Interviewer: The target is a winged helix-turn-helix transcriptional regulator from Acinetobacter: MELSLYKLNLGSYIGSKQGHQAFSEFTDQVDAAKKISVFNISFKDIEQIDACFAIAGIVALCRLYKGEKHFYLSDIQNRDILTNLSCVATVYDLPLLILHDNQNTEWIGKALTPNNAELLTYIYSKPKVTTAIIAKKFELSVPNASIKLKKLYDQGYLVATKQDAVSGGHEYIYQPILSFSAAIA

The starting binder is a nanobody: QVQLVESGGGSVQPGGSLRLSCVVSGYSRSIPIAGWFRQVPGKGLEWVSGINRDEGDTYYADSVKGRFTISQDNAKNTVYLQMNSLKPEDTAMYYCAAASLNFGKRSQKSYWGKGTQVTVSS

Modelled complex:
């Protein structure tokens, strides 16, 4: 579901007041869309932002819905916008997924450890994984795989849903925020 | 420079079969994710099928399960879509796509072919 900055009729977003305005508008839209878990924040026709806007609008939104709703950013045409978002993402330890016009993606924020980068590279190569799949692939115990996946989920890299396990009880299905199959359209 | 070239499209009657091919060139390592998408004019792009080329896992949209089979020949750097029991609603432009992932560089790169037309009509 798209959350559009350009529909608020501002070409530039500067300061925390405008950040709070965008935050309020987007929380209303996210709350109304109860069945949707992944949202696109579109920067179409936006010429500039500053760090205060990014903190009060974007960071605040992502933190409010941590563990429930997931966001990716698109239509960033201005390198300075990306630079401001990268700085803010790093300072607040909030990984943010960027979708570019050529359908390439990148993550901004703090660097990943080599082990976590390998794990995410594998997960993002599939539409979904279970804890059991990860345990088998990386030769881990199921509890260790569960801890690693939960950590990546808590950091904001993964969507998680519950399902009934074959052995009884519940297991989590982990998915990319934006998969190859979901990145189109 | 990575390039994807589709072939094998054409016209066929309902119930017929076609095999699409996608040759991936212009890189020194295998691209681990590939898939097929289709588009009817005036409609959005629809995902059809995907393959994890490293493990051979295959995935299908519900609309094509049991009729379409994705496969690969890694020695030829080619991904195939075998389309059986074709229906008029399968008429579309079919695009091959591939993705290269590297979370060490925090990026995914996507590559697209120009498309090949499939037409199913009597």
């Amino acid at each position: 579901m798209e959350l559009s900055l350009y529909k608020l009729n501002l070409g530039s977003y500067i300061g925390s007041k405008q950040g709070h305005q965008a935050f309020s508008e987007f929380t209303d839209q996210v709350d109304a869309a109860k069945k949707i878990s992944v949202f696109n924040i579109s920067f179409k026709d936006i010429e500039q932002i500053d760090a205060c806007f990014a903190i009060a609008g974007i960071v605040a939104l992502c933190r409010l819905y941590k563990g429930e709703k997931h966001f990716y950013l698109s239509d960033i045409q201005n390198r300075d916008i990306l630079t401001n978002l990268s700085c803010v993402a790093t300072v607040y330890d909030l990984p943010l997924l960027i979708l570019h016009d050529n359908q390439n993606t990148e993550w901004i924020g703090k660097a990943l450890t080599p082990n976590n980068a390998e794990l995410l590279t594998y997960i993002y190569s599939k539409p979904k994984v279970t804890t059991a799949i990860i345990a088998k692939k990386f030769e881990l115990s199921v509890p260790n795989a569960s801890i690693k996946l939960k950590k990546l989920y808590d950091q904001g890299y993964l969507v998680a849903t519950k399902q009934d396990a074959v052995s009884g009880g519940h297991e989590y299905i982990y998915q990319p925020i934006l998969s190859f199959s979901a990145a189109i359209a | 420079q990575v390039q994807l070239v589709e072939s094998g499209g054409g016209s066929v009657q309902p119930g017929g079969s076609l095999r699409l091919s996608c040759v991936v060139s212009g890189y020194s390592r295998s691209i681990p994710i590939a898939g097929w998408f289709r588009q009817v004019p005036g409609k959005g792009l629809e995902w059809v099928s995907g393959i994890n080329r490293d493990e051979g896992d295959t995935y299908y949209a519900d609309s094509v399960k049991g009729r379409f089979t994705i496969s690969q020949d890694n020695a030829k750097n080619t991904v195939y879509l075998q389309m059986n029991s074709l229906k008029p609603e399968d008429t579309a432009m079919y695009y091959c796509a591939a993705a290269s992932l590297n979370f060490g560089k925090r990026s995914q790169k996507s590559y697209w072919g120009k498309g090949t037309q499939v037409t199913v009509s009597s």

Where do they meet?

Designer: Numbering each chain sequentially, without an antibody scheme, the binder's CDR3 pairs with the target strand carrying T105 and W107 and sets F103 against a neighboring helix. CDR2 faces target K126 and K137, while binder I33, F37, A97 and A99 gather around target F180. All structures and binding effects here are computed predictions, not measurements.

Interviewer: Each candidate is made from the best design so far, the parent sequence. Would N102L in the binder help or hurt the interaction?

Designer: It is predicted to hurt badly. This CDR3 asparagine only grazes target T121, yet leucine leaves no reliable binding arrangement. So slight a contact doesn't explain the loss; perhaps asparagine supports the loop's shape.

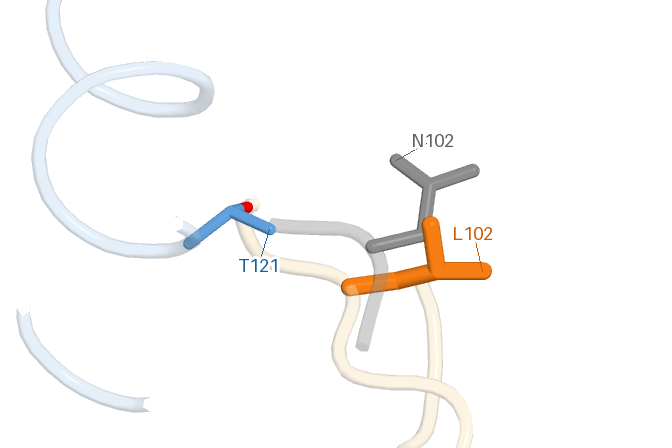
N102L near target T121, with the old side chain gray, the new one orange and target residues blue. In every panel, a dashed line is a polar contact in that particular model; only those that persist from model to model count as bonds in the text.

Interviewer: How does G104T compare with the parent sequence?

Designer: It is expected to match it, so the parent stays. Glycine and threonine at this CDR3 position both just brush target A117.

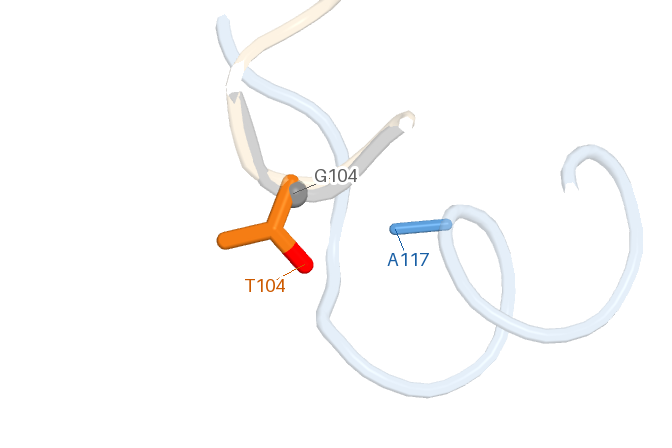
G104T beside target A117.

Interviewer: After E55Y, how well does the nanobody bind?

Designer: Far less well, by prediction. The CDR2 glutamate lies against target Y122, hydrogen-bonds to it, and forms salt bridges with target K126 and K137. Tyrosine yields no dependable placement, plausibly because it lacks the charge those lysines favor.

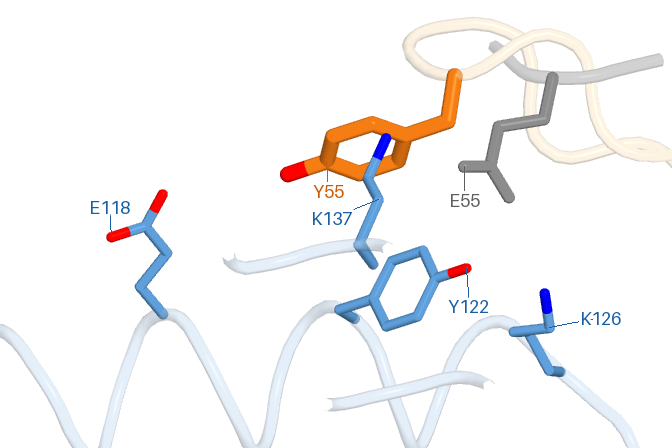
E55Y with target Y122, K126 and K137.

Interviewer: Would A34W help or hurt?

Designer: Neither, really, in the prediction, so alanine stays. Despite its bulk, tryptophan at this CDR1 position only skims target F180, as alanine does. Binder F37 and L45 lose contact with target I184, and binder N52 loses its hydrogen bond to target S125, without evident net cost.

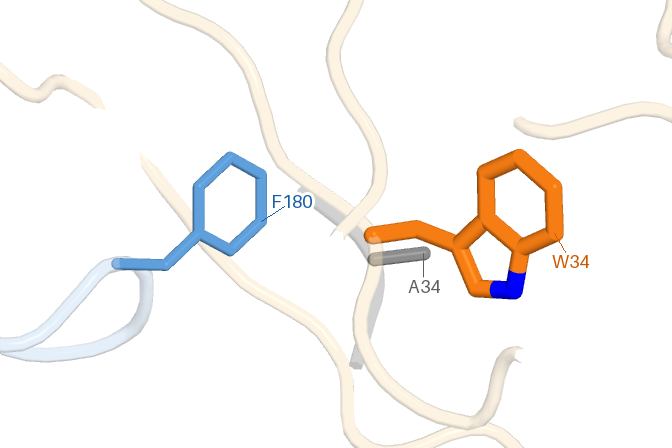
A34W beside target F180.

Interviewer: How does G104S measure up?

Designer: It is predicted to equal the parent and isn't kept. Serine, like glycine, hardly reaches target A117, and binder L45 slips off target I184. A small hydroxyl side chain seems to add nothing here.

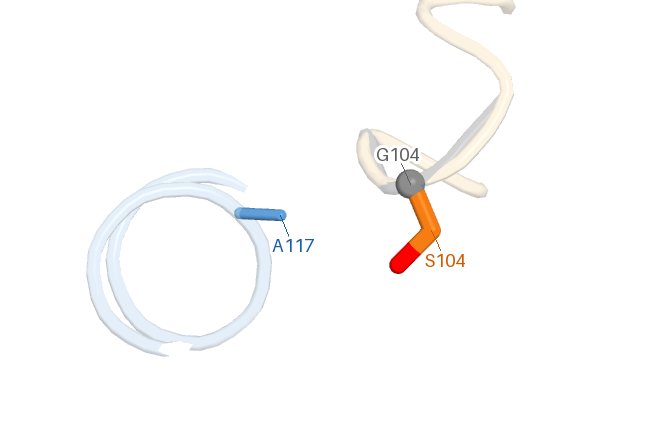
G104S beside target A117.

Interviewer: How is binding after I33V?

Designer: Predicted to be better, and V33 is carried forward. Both side chains rest against target S125 and F180 from CDR1. Valine is a carbon shorter and may fit more comfortably, but the unchanged contacts don't explain the gain.

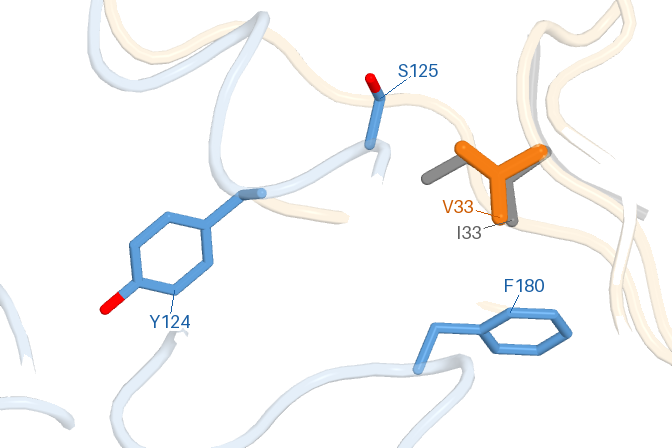
I33V with target Y124, S125 and F180.

Interviewer: Would P32R help or hurt?

Designer: It is predicted to help, so R32 joins V33 in the parent sequence. The CDR1 proline has no lasting contact, whereas arginine lightly touches target T121 and S125. That is thin evidence for a cause; removing proline might also relax the loop.

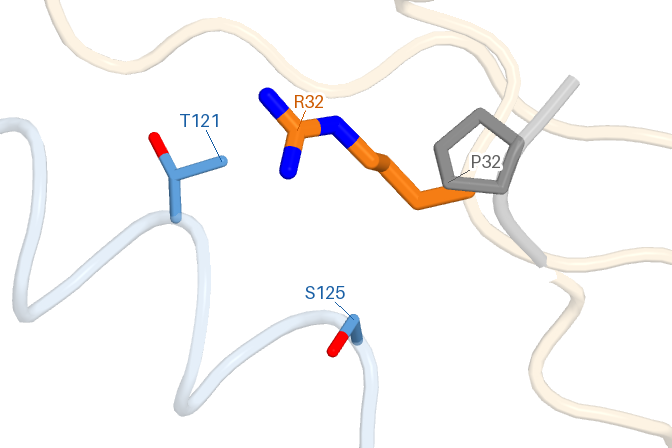
P32R near target T121 and S125.

Interviewer: Evaluate Q108Y against that parent.

Designer: It is expected to underperform by a wide margin. Tyrosine preserves this CDR3 position's backbone pairing with target T105, adds contact with that residue, and hydrogen-bonds to the backbone of target F180. Those gains don't account for the result, though accommodating a rigid ring may bring strain.

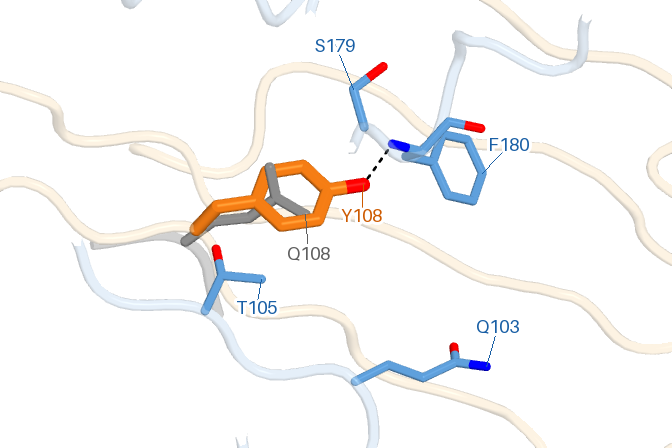
Q108Y with target Q103, T105 and F180.

Interviewer: After A34L/L101H, how well does it bind?

Designer: Less well, the prediction says. Leucine at 34 gives up alanine's faint touch on target F180. In CDR3, L101 lies against target Y124 and S125; histidine keeps Y124 and hydrogen-bonds to its backbone but leaves S125, which binder R32 now leans on. Neither mutation can be blamed alone.

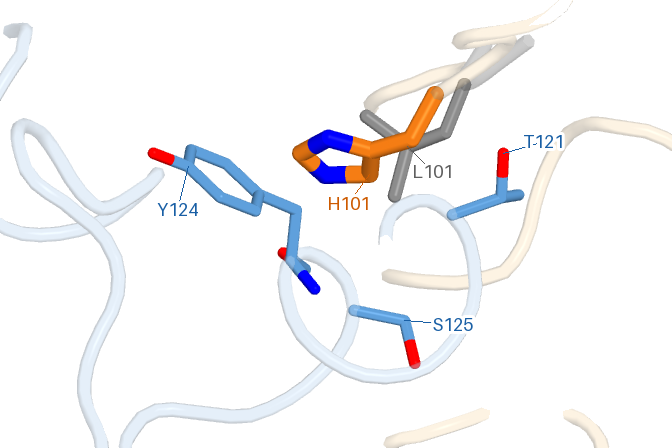
L101H with target T121, Y124 and S125.

Interviewer: Does E55Q help or hurt?

Designer: It hurts predicted binding greatly. Glutamate's hydrogen bond to target Y122 and salt bridge with target K126 fade to glancing contacts, although binder W112 gains contact with target Q103. Glutamine is nearly the same size but neutral, which points to charge as the requirement.

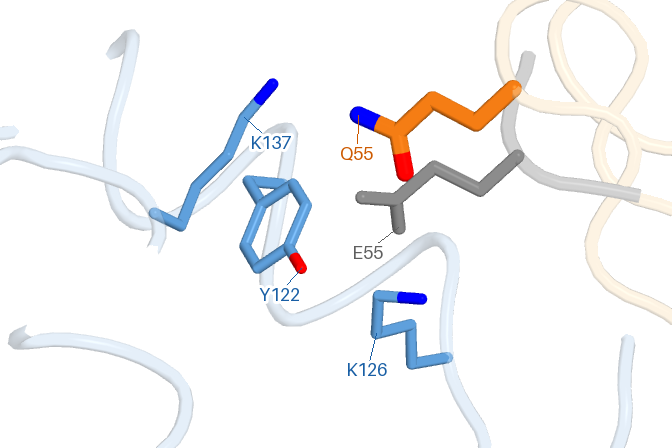
E55Q with target Y122, K126 and K137.

Interviewer: How does D57G compare with the parent?

Designer: It is predicted to underperform. This CDR2 aspartate also forms a salt bridge with target K126, and glycine has no side chain to replace it. Binder R106 stops resting against target W107 as well.

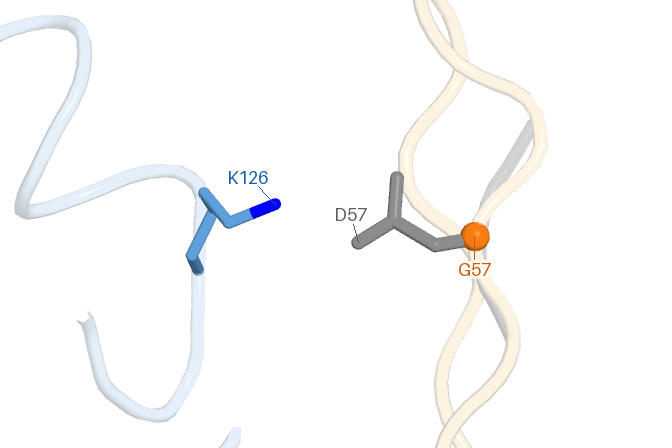
D57G near target K126.

Interviewer: And how well does it bind after D57S?

Designer: Less well than the parent, as modelled. Serine only brushes target K126, suggesting that polarity cannot substitute for aspartate's charge.

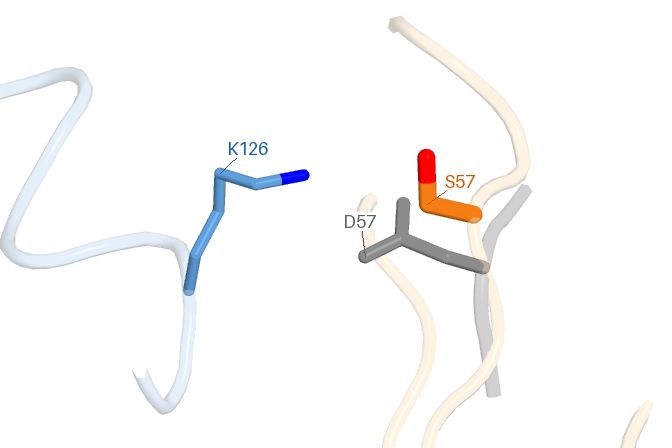
D57S near target K126.

Interviewer: Would R106M help or hurt?

Designer: Neither is predicted, and arginine stays. Methionine keeps this CDR3 position's backbone pairing and side-chain contact with target W107, but drops the hydrogen bonds to the backbone of target G109 and K110. Arginine's charged tip therefore seems dispensable.

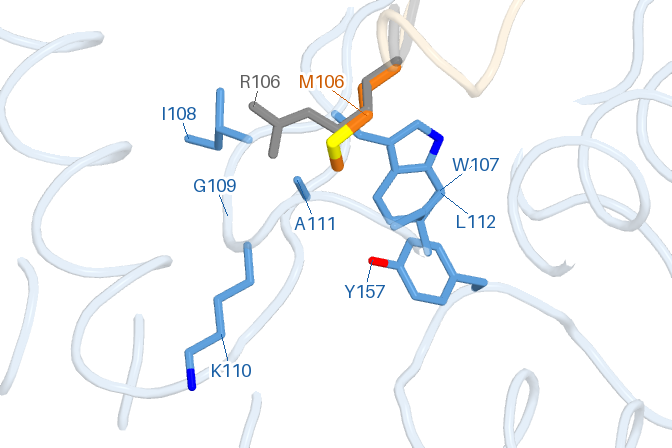
R106M with target W107, G109 and K110.

Interviewer: Evaluate D57V/R106L against the parent.

Designer: It is expected to fall far short. Valine forfeits the salt bridge with target K126. Leucine holds on to target W107 and reaches target L112, while losing arginine's bonds to the G109 and K110 backbone. The single mutations make position 57 the likelier culprit, but leucine's share isn't isolated.

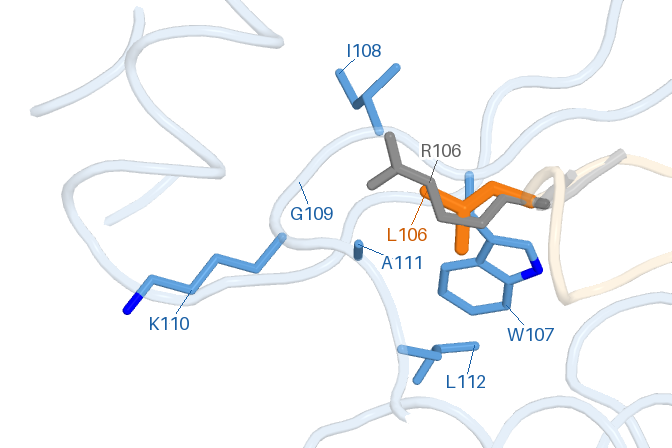
R106L with target W107, G109, K110 and L112.

Interviewer: After G104Y/S110V, how well does it bind?

Designer: Better, by prediction, and both CDR3 mutations enter the parent sequence. Where glycine hardly reaches the helix, tyrosine lies against target P114 and A117 and hydrogen-bonds to the P114 backbone. Valine trades serine's hydrogen bond to the target Q103 backbone for nonpolar contact with target F180, still touching Q103 and bonding through its backbone to target N104.

Binder Q108 and W112 also gain hydrogen bonds to the backbone of target Q103 and N102, respectively, while binder K109 leaves target N104. Covering more nonpolar surface may explain the gain, but the credit belongs to the pair.

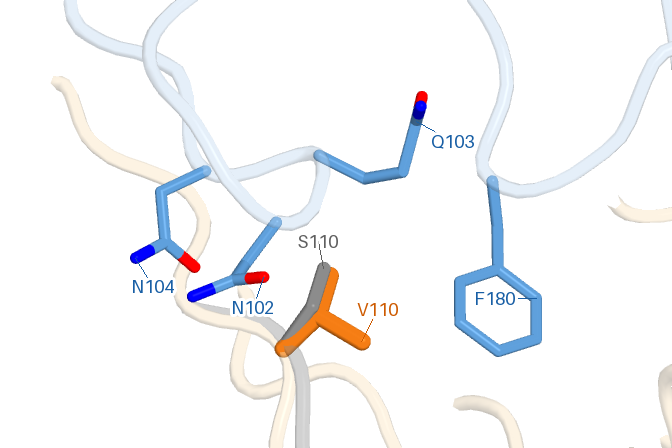
S110V with target Q103, N104 and F180.

Interviewer: Would Q108R help or hurt?

Designer: Neither, as computed, so glutamine remains. Arginine keeps the hydrogen bonds to the backbone of target Q103 and T105 and settles against T105. Its flexibility may be why it is tolerated where tyrosine is not.

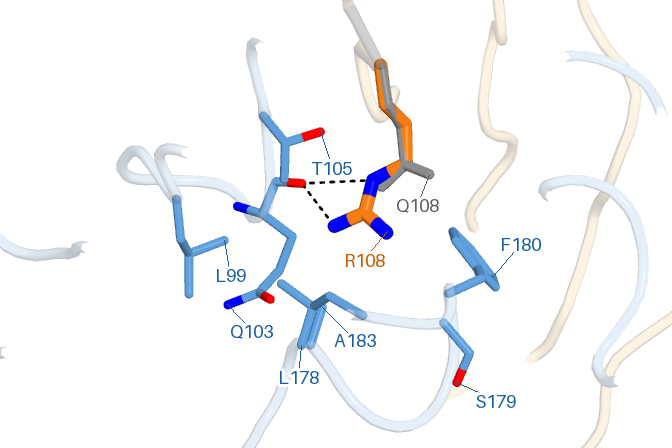
Q108R with target Q103, T105 and F180.

Interviewer: How does D57R compare with the parent?

Designer: It is predicted to do far worse. The salt bridge with target K126 disappears, arginine finds no stable partner, and binder Q108 loses its bond to target Q103. A positive charge near that lysine is probably repelled.

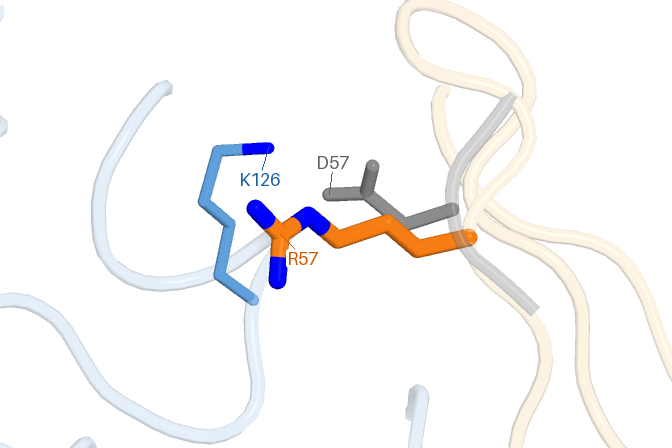
D57R near target K126.

Interviewer: How is binding after D57W/F103I?

Designer: Predicted to be much weaker. Tryptophan lies against target K126 and I133 but cannot form the salt bridge. Binder F103 nestles among target W107, L112, A117, L120, T121 and Y124; isoleucine retains only T121, without the backbone hydrogen bond.

Binder Y104 also lifts off target P114 and A117, and binder Q108 loses its bond to target Q103. New contacts from binder L101 to target T121 and binder S107 to target E106 don't appear to compensate. Either mutation, or both, could be responsible.

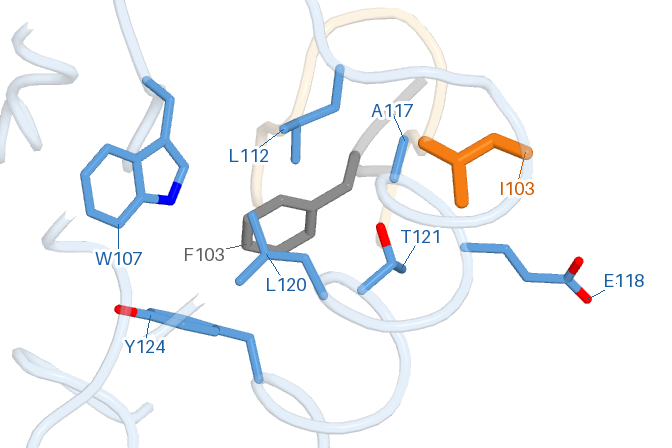
F103I with target W107, L112, A117, L120, T121 and Y124.

Interviewer: Which candidate is best overall?

Designer: The one carrying P32R/I33V/G104Y/S110V. It is predicted to bind far better than the start, with a confidently modelled interface.

Its sequence is: QVQLVESGGGSVQPGGSLRLSCVVSGYSRSIRVAGWFRQVPGKGLEWVSGINRDEGDTYYADSVKGRFTISQDNAKNTVYLQMNSLKPEDTAMYYCAAASLNFYKRSQKVYWGKGTQVTVSS

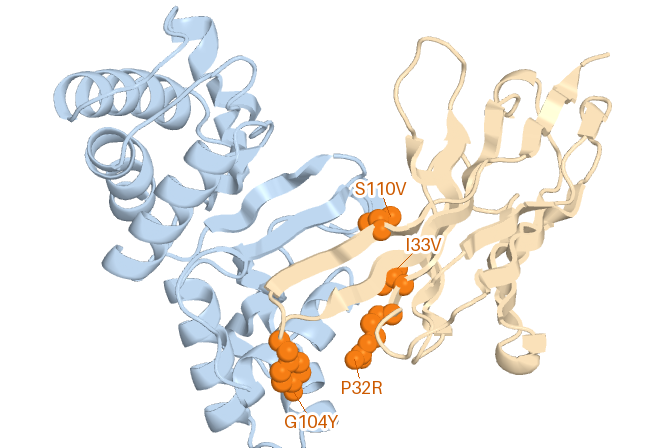
The final complex, with the target pale blue, the binder pale orange and the P32R/I33V/G104Y/S110V side chains as orange spheres.

Interviewer: So what does this target want from a binder?

Designer: The predictions favor acidic side chains at binder positions 55 and 57, facing target K126, and CDR3 backbone pairing from positions 106 and 108 to target W107 and T105. Arginine or methionine suits 106, and glutamine or arginine suits 108. Binder F103 appears to be the aromatic anchor between strand and helix, though no candidate changes it alone. Around that core, they favor valine at 33 against target F180, arginine at 32, and tyrosine at 104 together with valine at 110.

They argue against removing or reversing either negative charge, placing leucine at binder 102 or tyrosine at 108, and the A34L/L101H pair. Extra contacts alone, as Q108Y shows, do not guarantee better predicted binding.